Scientist: The target is a DivIVA domain repeat protein from Rothia: MASTTHGGGFARAGETEPGYKRSEVDRLFTRLAEDYEKLSGAAELPEDLYTSRRIRQVVFREEPGGYQLDVVDRALEKIEERFAKLERSRYIEAYGLDNWERSLVETGELLAGRLERPAGERFRRPSKRRHMGYFVGDVDAICDRVYAQLNSEEPLDPSVVRHAKFRPASGTVSYEESQVDAFLDRCIELLQDLL

The starting minibinder is: MDEEINLVEPGDEYETEVTAPDPDGNERTYDVTLTQISEDYVILKTELPDGSKLRMIIASGFTEEELEEIVEELVREAAQ

Backbone model:
Amino acid sequence: MASTTHGGGFARAGETEPGYKRSEVDRLFTRLAEDYEKLSGAAELPEDLYTSRRIRQVVFREEPGGYQLDVVDRALEKIEERFAKLERSRYIEAYGLDNWERSLVETGELLAGRLERPAGERFRRPSKRRHMGYFVGDVDAICDRVYAQLNSEEPLDPSVVRHAKFRPASGTVSYEESQVDAFLDRCIELLQDLL
Amino acid sequence: MDEEINLVEPGDEYETEVTAPDPDGNERTYDVTLTQISEDYVILKTELPDGSKLRMIIASGFTEEELEEIVEELVREAAQ
Repeated sequence: MASTTHGGGFARAGETEPGYKRSEVDRLFTRLAEDYEKLSGAAELPEDLYTSRRIRQVVFREEPGGYQLDVVDRALEKIEERFAKLERSRYIEAYGLDNWERSLVETGELLAGRLERPAGERFRRPSKRRHMGYFVGDVDAICDRVYAQLNSEEPLDPSVVRHAKFRPASGTVSYEESQVDAFLDRCIELLQDLL
Repeated sequence: MDEEINLVEPGDEYETEVTAPDPDGNERTYDVTLTQISEDYVILKTELPDGSKLRMIIASGFTEEELEEIVEELVREAAQ
């Protein structure tokens, strides 16, 4: 249950179990409340505003007895989705619905180019042989799901990408993590914008 | 009277007064505004005893009594 506790809003992990560092989570959620109000208003936005994309990139340190990982992760997912919708509304107000729709089509065509590559050939290998990357089979399976969603063969569901787990791998059976992460982040954005 | 505060749509607001101890133990009344931002999350807004603003995203689904406890804790945390 993702419920508020009296200890700062999120359920805690056990006293000896790792959770997210409470001070970092609390600071972020204070800042996100402030930025939400700016984003939902009409005023010019500061350059340092949290965006839905920046929210997806947040990383917290861990501490014994911190906030339960899954509770905070779920909260950030929901808040990020709301930020994305506000960002869309501001874009449509500024540039019009036709431009919004065209931008989605253009993004979809760009992403499809990589998604249509053969399995095992969608991303580059890690630049150093000893560096771990993601197992190609797991990444390719998620890419196939994204492609199916973009082609209306599955319902739109960004959570398939958000919650994907990739086994570590090295050498010829691996993809470079940074390239995969950047691409899949764009996929999340597009799928979310299409909802 | 332990009904949950129920905001439905993003942007819905609920305003109330909450009485809770400040960090020095003195009872204080806080004007609290809750703004729904998603199905399960609200922004809590209030003014701290020193006049500064407190804003924080918290999970929804609490009663008025639970809100009193939440405000007490948030005010205590803010005073550190």

Colleague: All structures and outcomes here are computed rather than measured, with each effect judged at the predicted interface.

Scientist: Give me a call on the binder mutations I37M/K45R: keep, cut, or indifferent?

Colleague: Cut; predicted binding worsens. In the parent, I37 rests against target Y36 and K45 forms a salt bridge with target E37. The candidate has no reliable pose, so contacts cannot explain why these conservative swaps fall short.

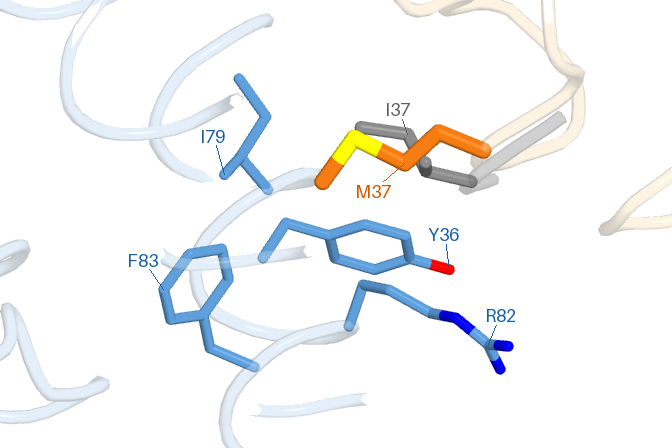
I37M near target Y36, I79, R82 and F83, with the old side chain gray, the new one orange and target residues blue. These views use one predicted model apiece and draw its polar contacts as dashes; only those that persist from model to model count as bonds in the text.

Scientist: Does the Y41W/E73L candidate lose predicted affinity?

Colleague: Yes, a great deal. Binder Y41 lies against target A75 and K78, and binder E73 against target H6 and G7. After mutation, the binder's placement is uncertain. Tryptophan may be too bulky, but its effect is not isolated.

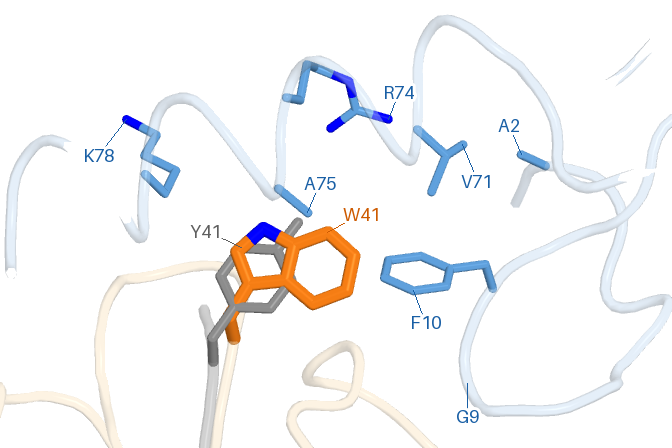
Y41W among target F10, V71, R74, A75 and K78.

Scientist: Does Y41N/I57E make the modelled association less stable?

Colleague: Yes, far less stable, with no dependable pose. Binder I57 makes a backbone hydrogen bond with target F29 and nestles among target F29, L32, A33 and I79. Burying a charge there is probably costly, while Y41N also removes an aromatic packing surface.

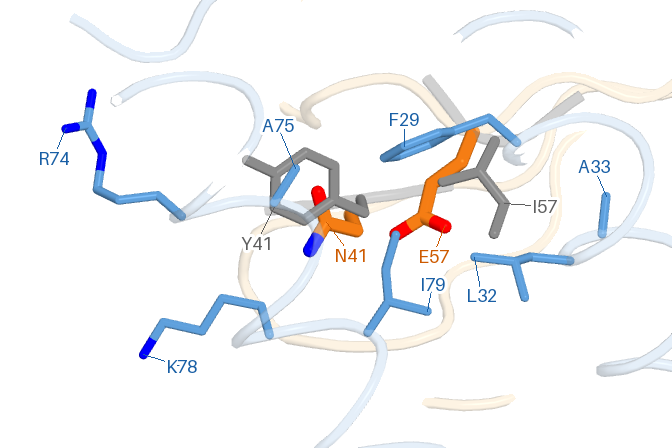
Y41N/I57E laid onto the parent's pose, near target F29, L32, A33, A75, K78 and I79.

Scientist: Keep, cut, or indifferent on R55S/A59L?

Colleague: Keep; predicted binding improves greatly, making this the parent. Binder A59 only grazes target T4, whereas L59 packs against target G9 and F10 and forms a backbone hydrogen bond with G8. R55S trades packing on target E34 and a salt bridge with E37 for faint contacts. Anchoring the target's loop plausibly drives the gain, though the mutations come together.

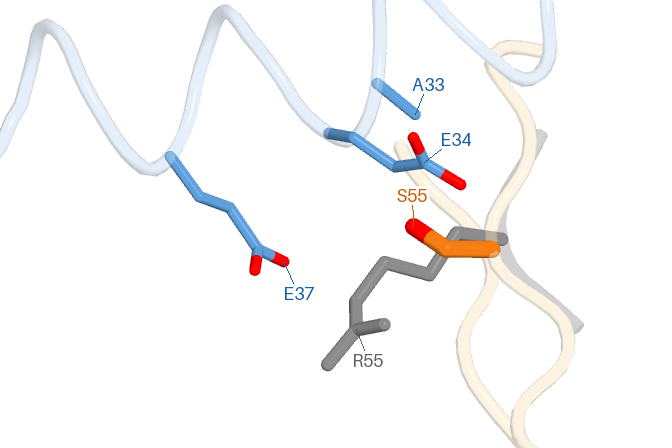
R55S beside target A33, E34 and E37.

Scientist: Does Y41F/E64R lose predicted affinity?

Colleague: No, it gains, and becomes the parent. Binder F41 retains target A75 and K78 and adds I79, so dropping the hydroxyl may suit that nonpolar patch. Binder position 64 has no steady contact before or after. Elsewhere, binder D40 gains target K78 and binder E66 hydrogen-bonds to target T5, while some other packing is lost.

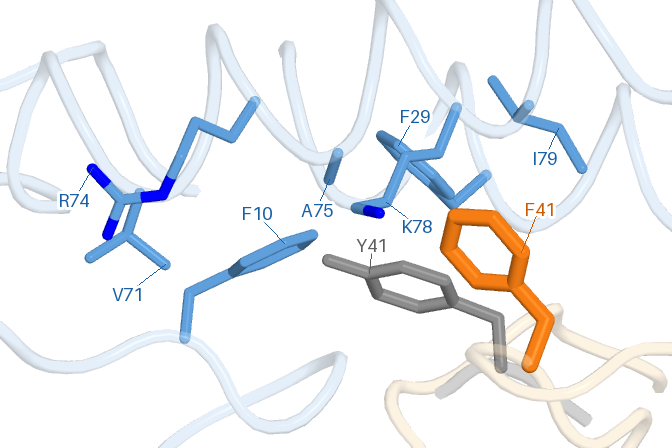
Y41F among target F10, F29, A75, K78 and I79.

Scientist: Is I58F/L59V predicted to destabilize the association?

Colleague: Yes, severely. Binder position 58 touches target G8 either way, but V59 meets target G9 instead of F10 and loses the backbone bond to G8. Valine may be too short to secure the loop, although F58 could contribute.

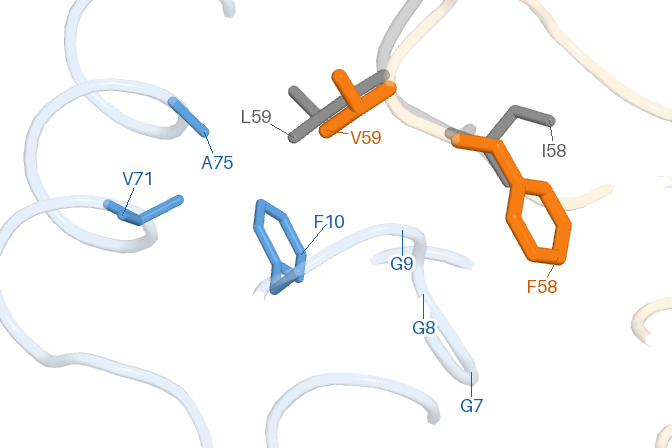
I58F/L59V beside target G7, G8, G9 and F10.

Scientist: What is your call on F41Y/M56E?

Colleague: Cut; predicted binding is far worse, and no trustworthy pose emerges. Binder M56 spans target G7, G8, D26, F29 and T30, so glutamate would bring negative charge near D26. Since earlier parents accommodate Y41, I suspect M56E more, though F41's contact with target I79 may matter too.

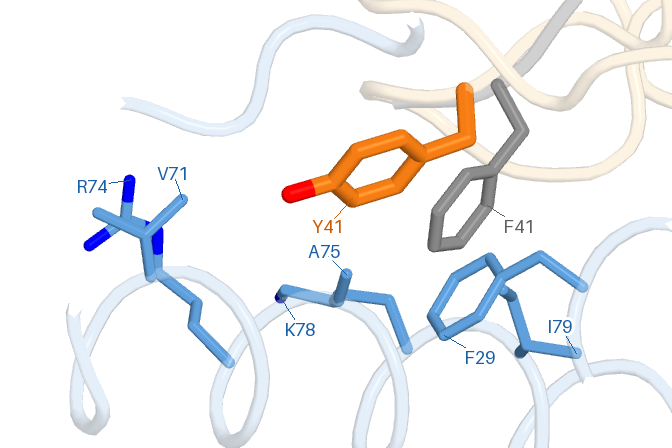
F41Y near target F29, A75, K78 and I79.

Scientist: Does F62P/I70M/E77L cost any predicted affinity?

Colleague: No, it rises, and this candidate becomes the parent. The pose shifts. Binder M70 packs against target G8 and G9, which I70 only brushes. E77L replaces a like-charge encounter with target D26 with packing, and P62 grazes target G7 and G8, where F62 has no steady contact. Better loop coverage and less repulsion could both help.

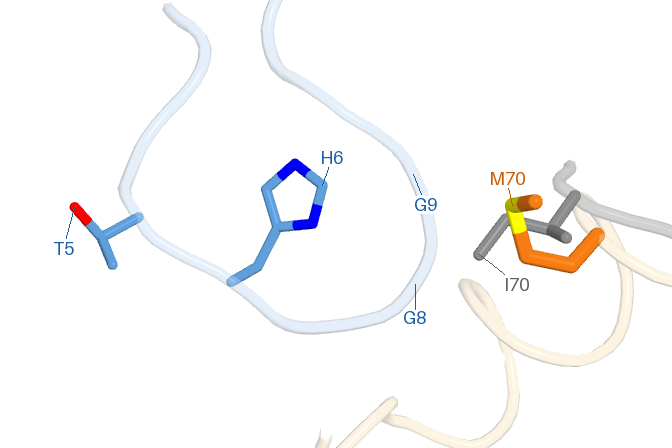
I70M beside target T5, H6, G8 and G9.

Scientist: Does E66Q/E73D make the modelled complex less stable?

Colleague: No, stability is about the same, so the parent stays. Binder Q66 preserves the hydrogen bond to target G7's backbone, with its packing moving from H6 to G7. Binder D73, like E73, leaves a negative charge near target D26.

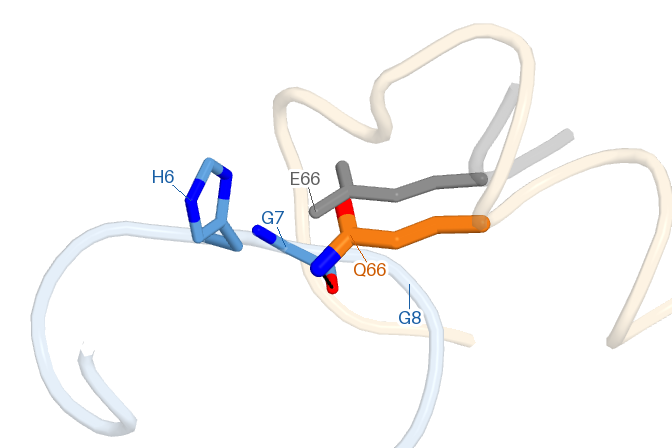
E66Q beside target H6, G7 and G8.

Scientist: Give me a call on I57S/I58Y.

Colleague: Cut; computed binding worsens sharply, leaving no reliable pose. Small, polar serine probably cannot replace I57 against target F29, L32, A33 and I79. Tyrosine also adds bulk where binder I58 meets target G8.

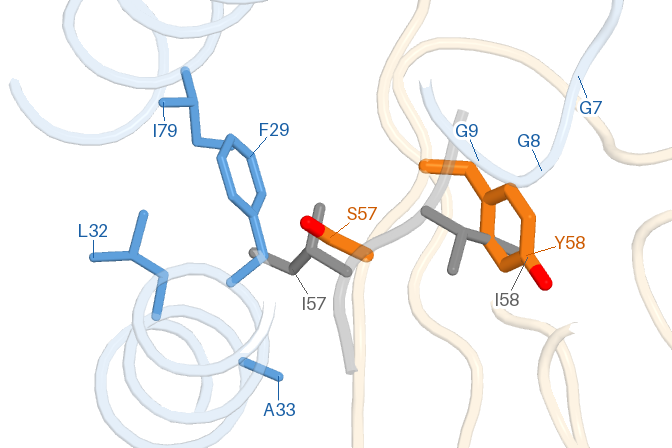
I57S/I58Y laid onto the parent's pose, near target G8, F29, L32, A33 and I79.

Scientist: Does F41Y/M56A lose predicted affinity?

Colleague: Yes, heavily. Binder Y41 lacks F41's contact with target I79. Binder M56 packs against target D26 and T30, whereas A56 merely skims F29, T30 and A33. The pose shifts, and the salt bridges from binder D40 and K45 to target K78 and E37 disappear. Either mutation could be loosening the fit.

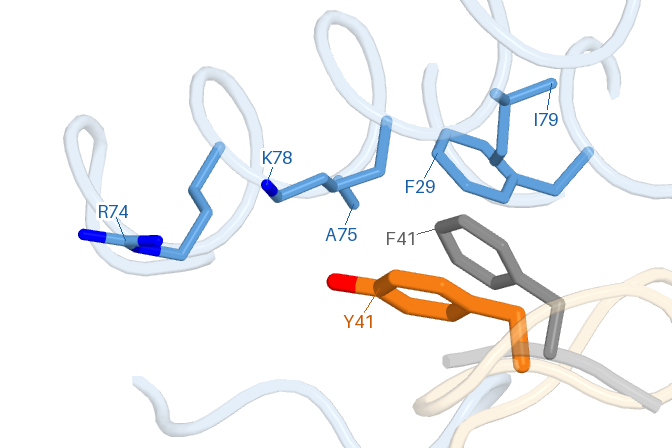
F41Y beside target F29, R74, A75, K78 and I79.

Scientist: Is the association expected to be less stable with E66D/Q80L?

Colleague: No, it is roughly unchanged, and the parent stands. Binder E66 hydrogen-bonds to target G7's backbone; D66 bonds to target H6 instead and touches G8, apparently an even trade. Binder position 80 hardly reaches target R27 either way.

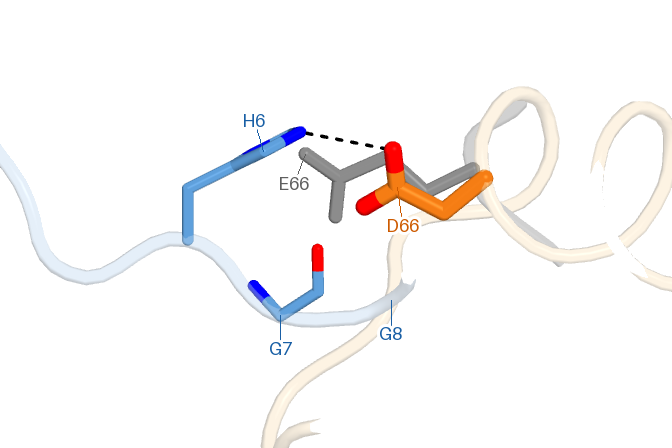
E66D near target H6, G7 and G8.

Scientist: S38N/L59I: keep, cut, or indifferent?

Colleague: Cut; predicted binding falls steeply. Binder N38 packs against target R82, which S38 only grazes. Binder I59 keeps target F10 and adds A75, but loses G7 and G8, including the backbone bond. Binder F41 also leaves target A75 and K78 for Y36 and R82. Isoleucine, like valine, branches close to the backbone, which may suit position 59 poorly.

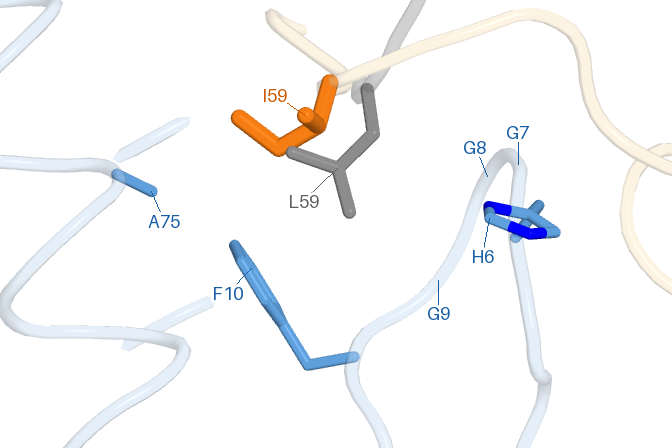
L59I near target G7, G8, G9, F10 and A75.

Scientist: Does M70I/E73S lose modelled affinity?

Colleague: No, it is about preserved, and the parent remains. Binder I70 now packs against target G8 and G9 as M70 does, so methionine seems inessential. S73 removes the like charge near target D26, but binder E66 loses its bond to target G7, perhaps offsetting any benefit.

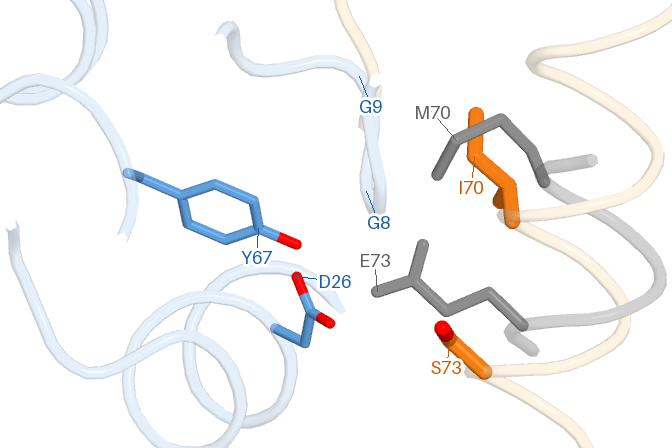
M70I/E73S near target G8, G9, D26 and Y67.

Scientist: Does S55L/I57Y/P62T make the predicted association less stable?

Colleague: Yes, much less, and the binder cannot be placed with confidence. Binder S55 only brushes target T30, A33 and E34, as binder P62 does target G7 and G8. Tyrosine may overfill I57's site around target F29, but any of the mutations could contribute.

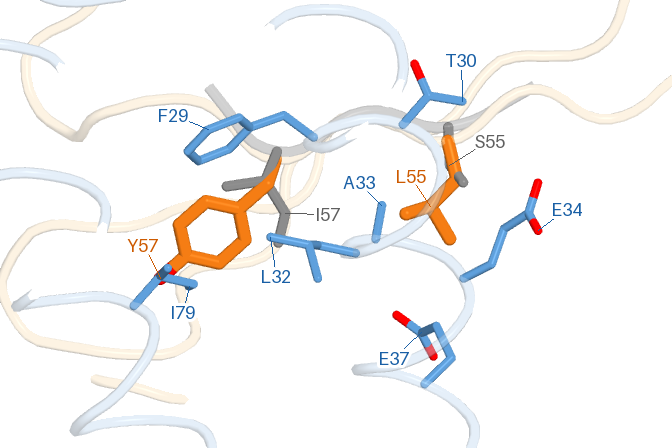
S55L/I57Y laid onto the parent's pose, near target F29, L32, A33, E34 and I79.

Scientist: And your call on I57V/M70Y?

Colleague: Cut; predicted binding is far weaker. Binder V57 keeps I57's contacts except target I79. Binder Y70 still covers target G8 and G9, but binder I58 loses its packing on G8, and L59 its backbone bond there. Valine may underfill its site, or tyrosine may disturb the loop.

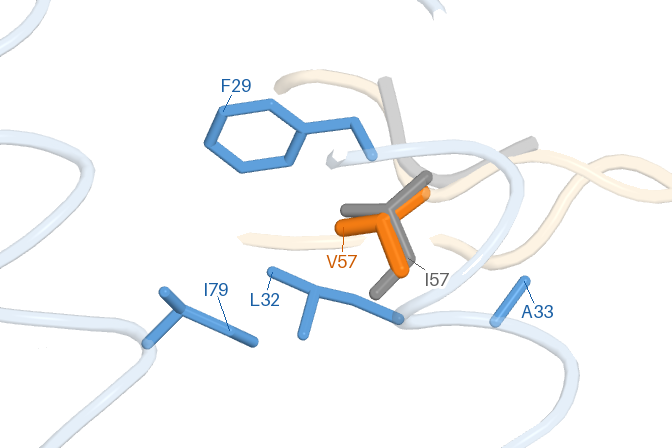
I57V among target F29, L32, A33 and I79.

Scientist: Which design comes out best overall?

Colleague: The one carrying Y41F/R55S/A59L/F62P/E64R/I70M/E77L, with a confidently modelled interface and far better predicted binding than the start: MDEEINLVEPGDEYETEVTAPDPDGNERTYDVTLTQISEDFVILKTELPDGSKLSMIILSGPTREELEEMVEELVRLAAQ

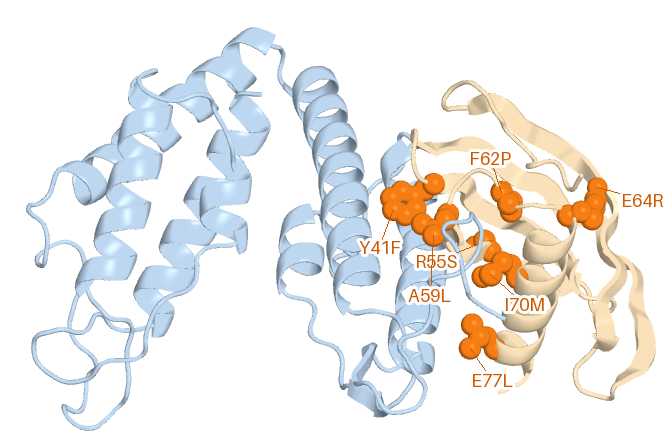
The final complex, with the target pale blue, the binder pale orange and side chains that differ from the start as orange spheres.

Scientist: What does this target want from a binder?

Colleague: The predictions favor closely fitted hydrophobic side chains on the binder's strands, although every candidate combines mutations, so individual preferences are inferred. Binder I57 fills the site at target F29, L32, A33 and I79, and binder L59 holds target G7, G8 and F10, each with a backbone hydrogen bond. Binder F41 covers target A75, K78 and I79, while binder M56 reaches target D26 and T30.

Around that core, the favored binder has methionine or isoleucine at 70 against the target's glycine loop, leucine at 77 beside target D26, and salt bridges from D40 and K45. Binder positions 66, 73 and 80 tolerate the swaps in the neutral candidates. The predictions argue against charged, polar, smaller or bulkier residues at 57, valine or isoleucine at 59, glutamate or alanine at 56, and tryptophan or asparagine at 41.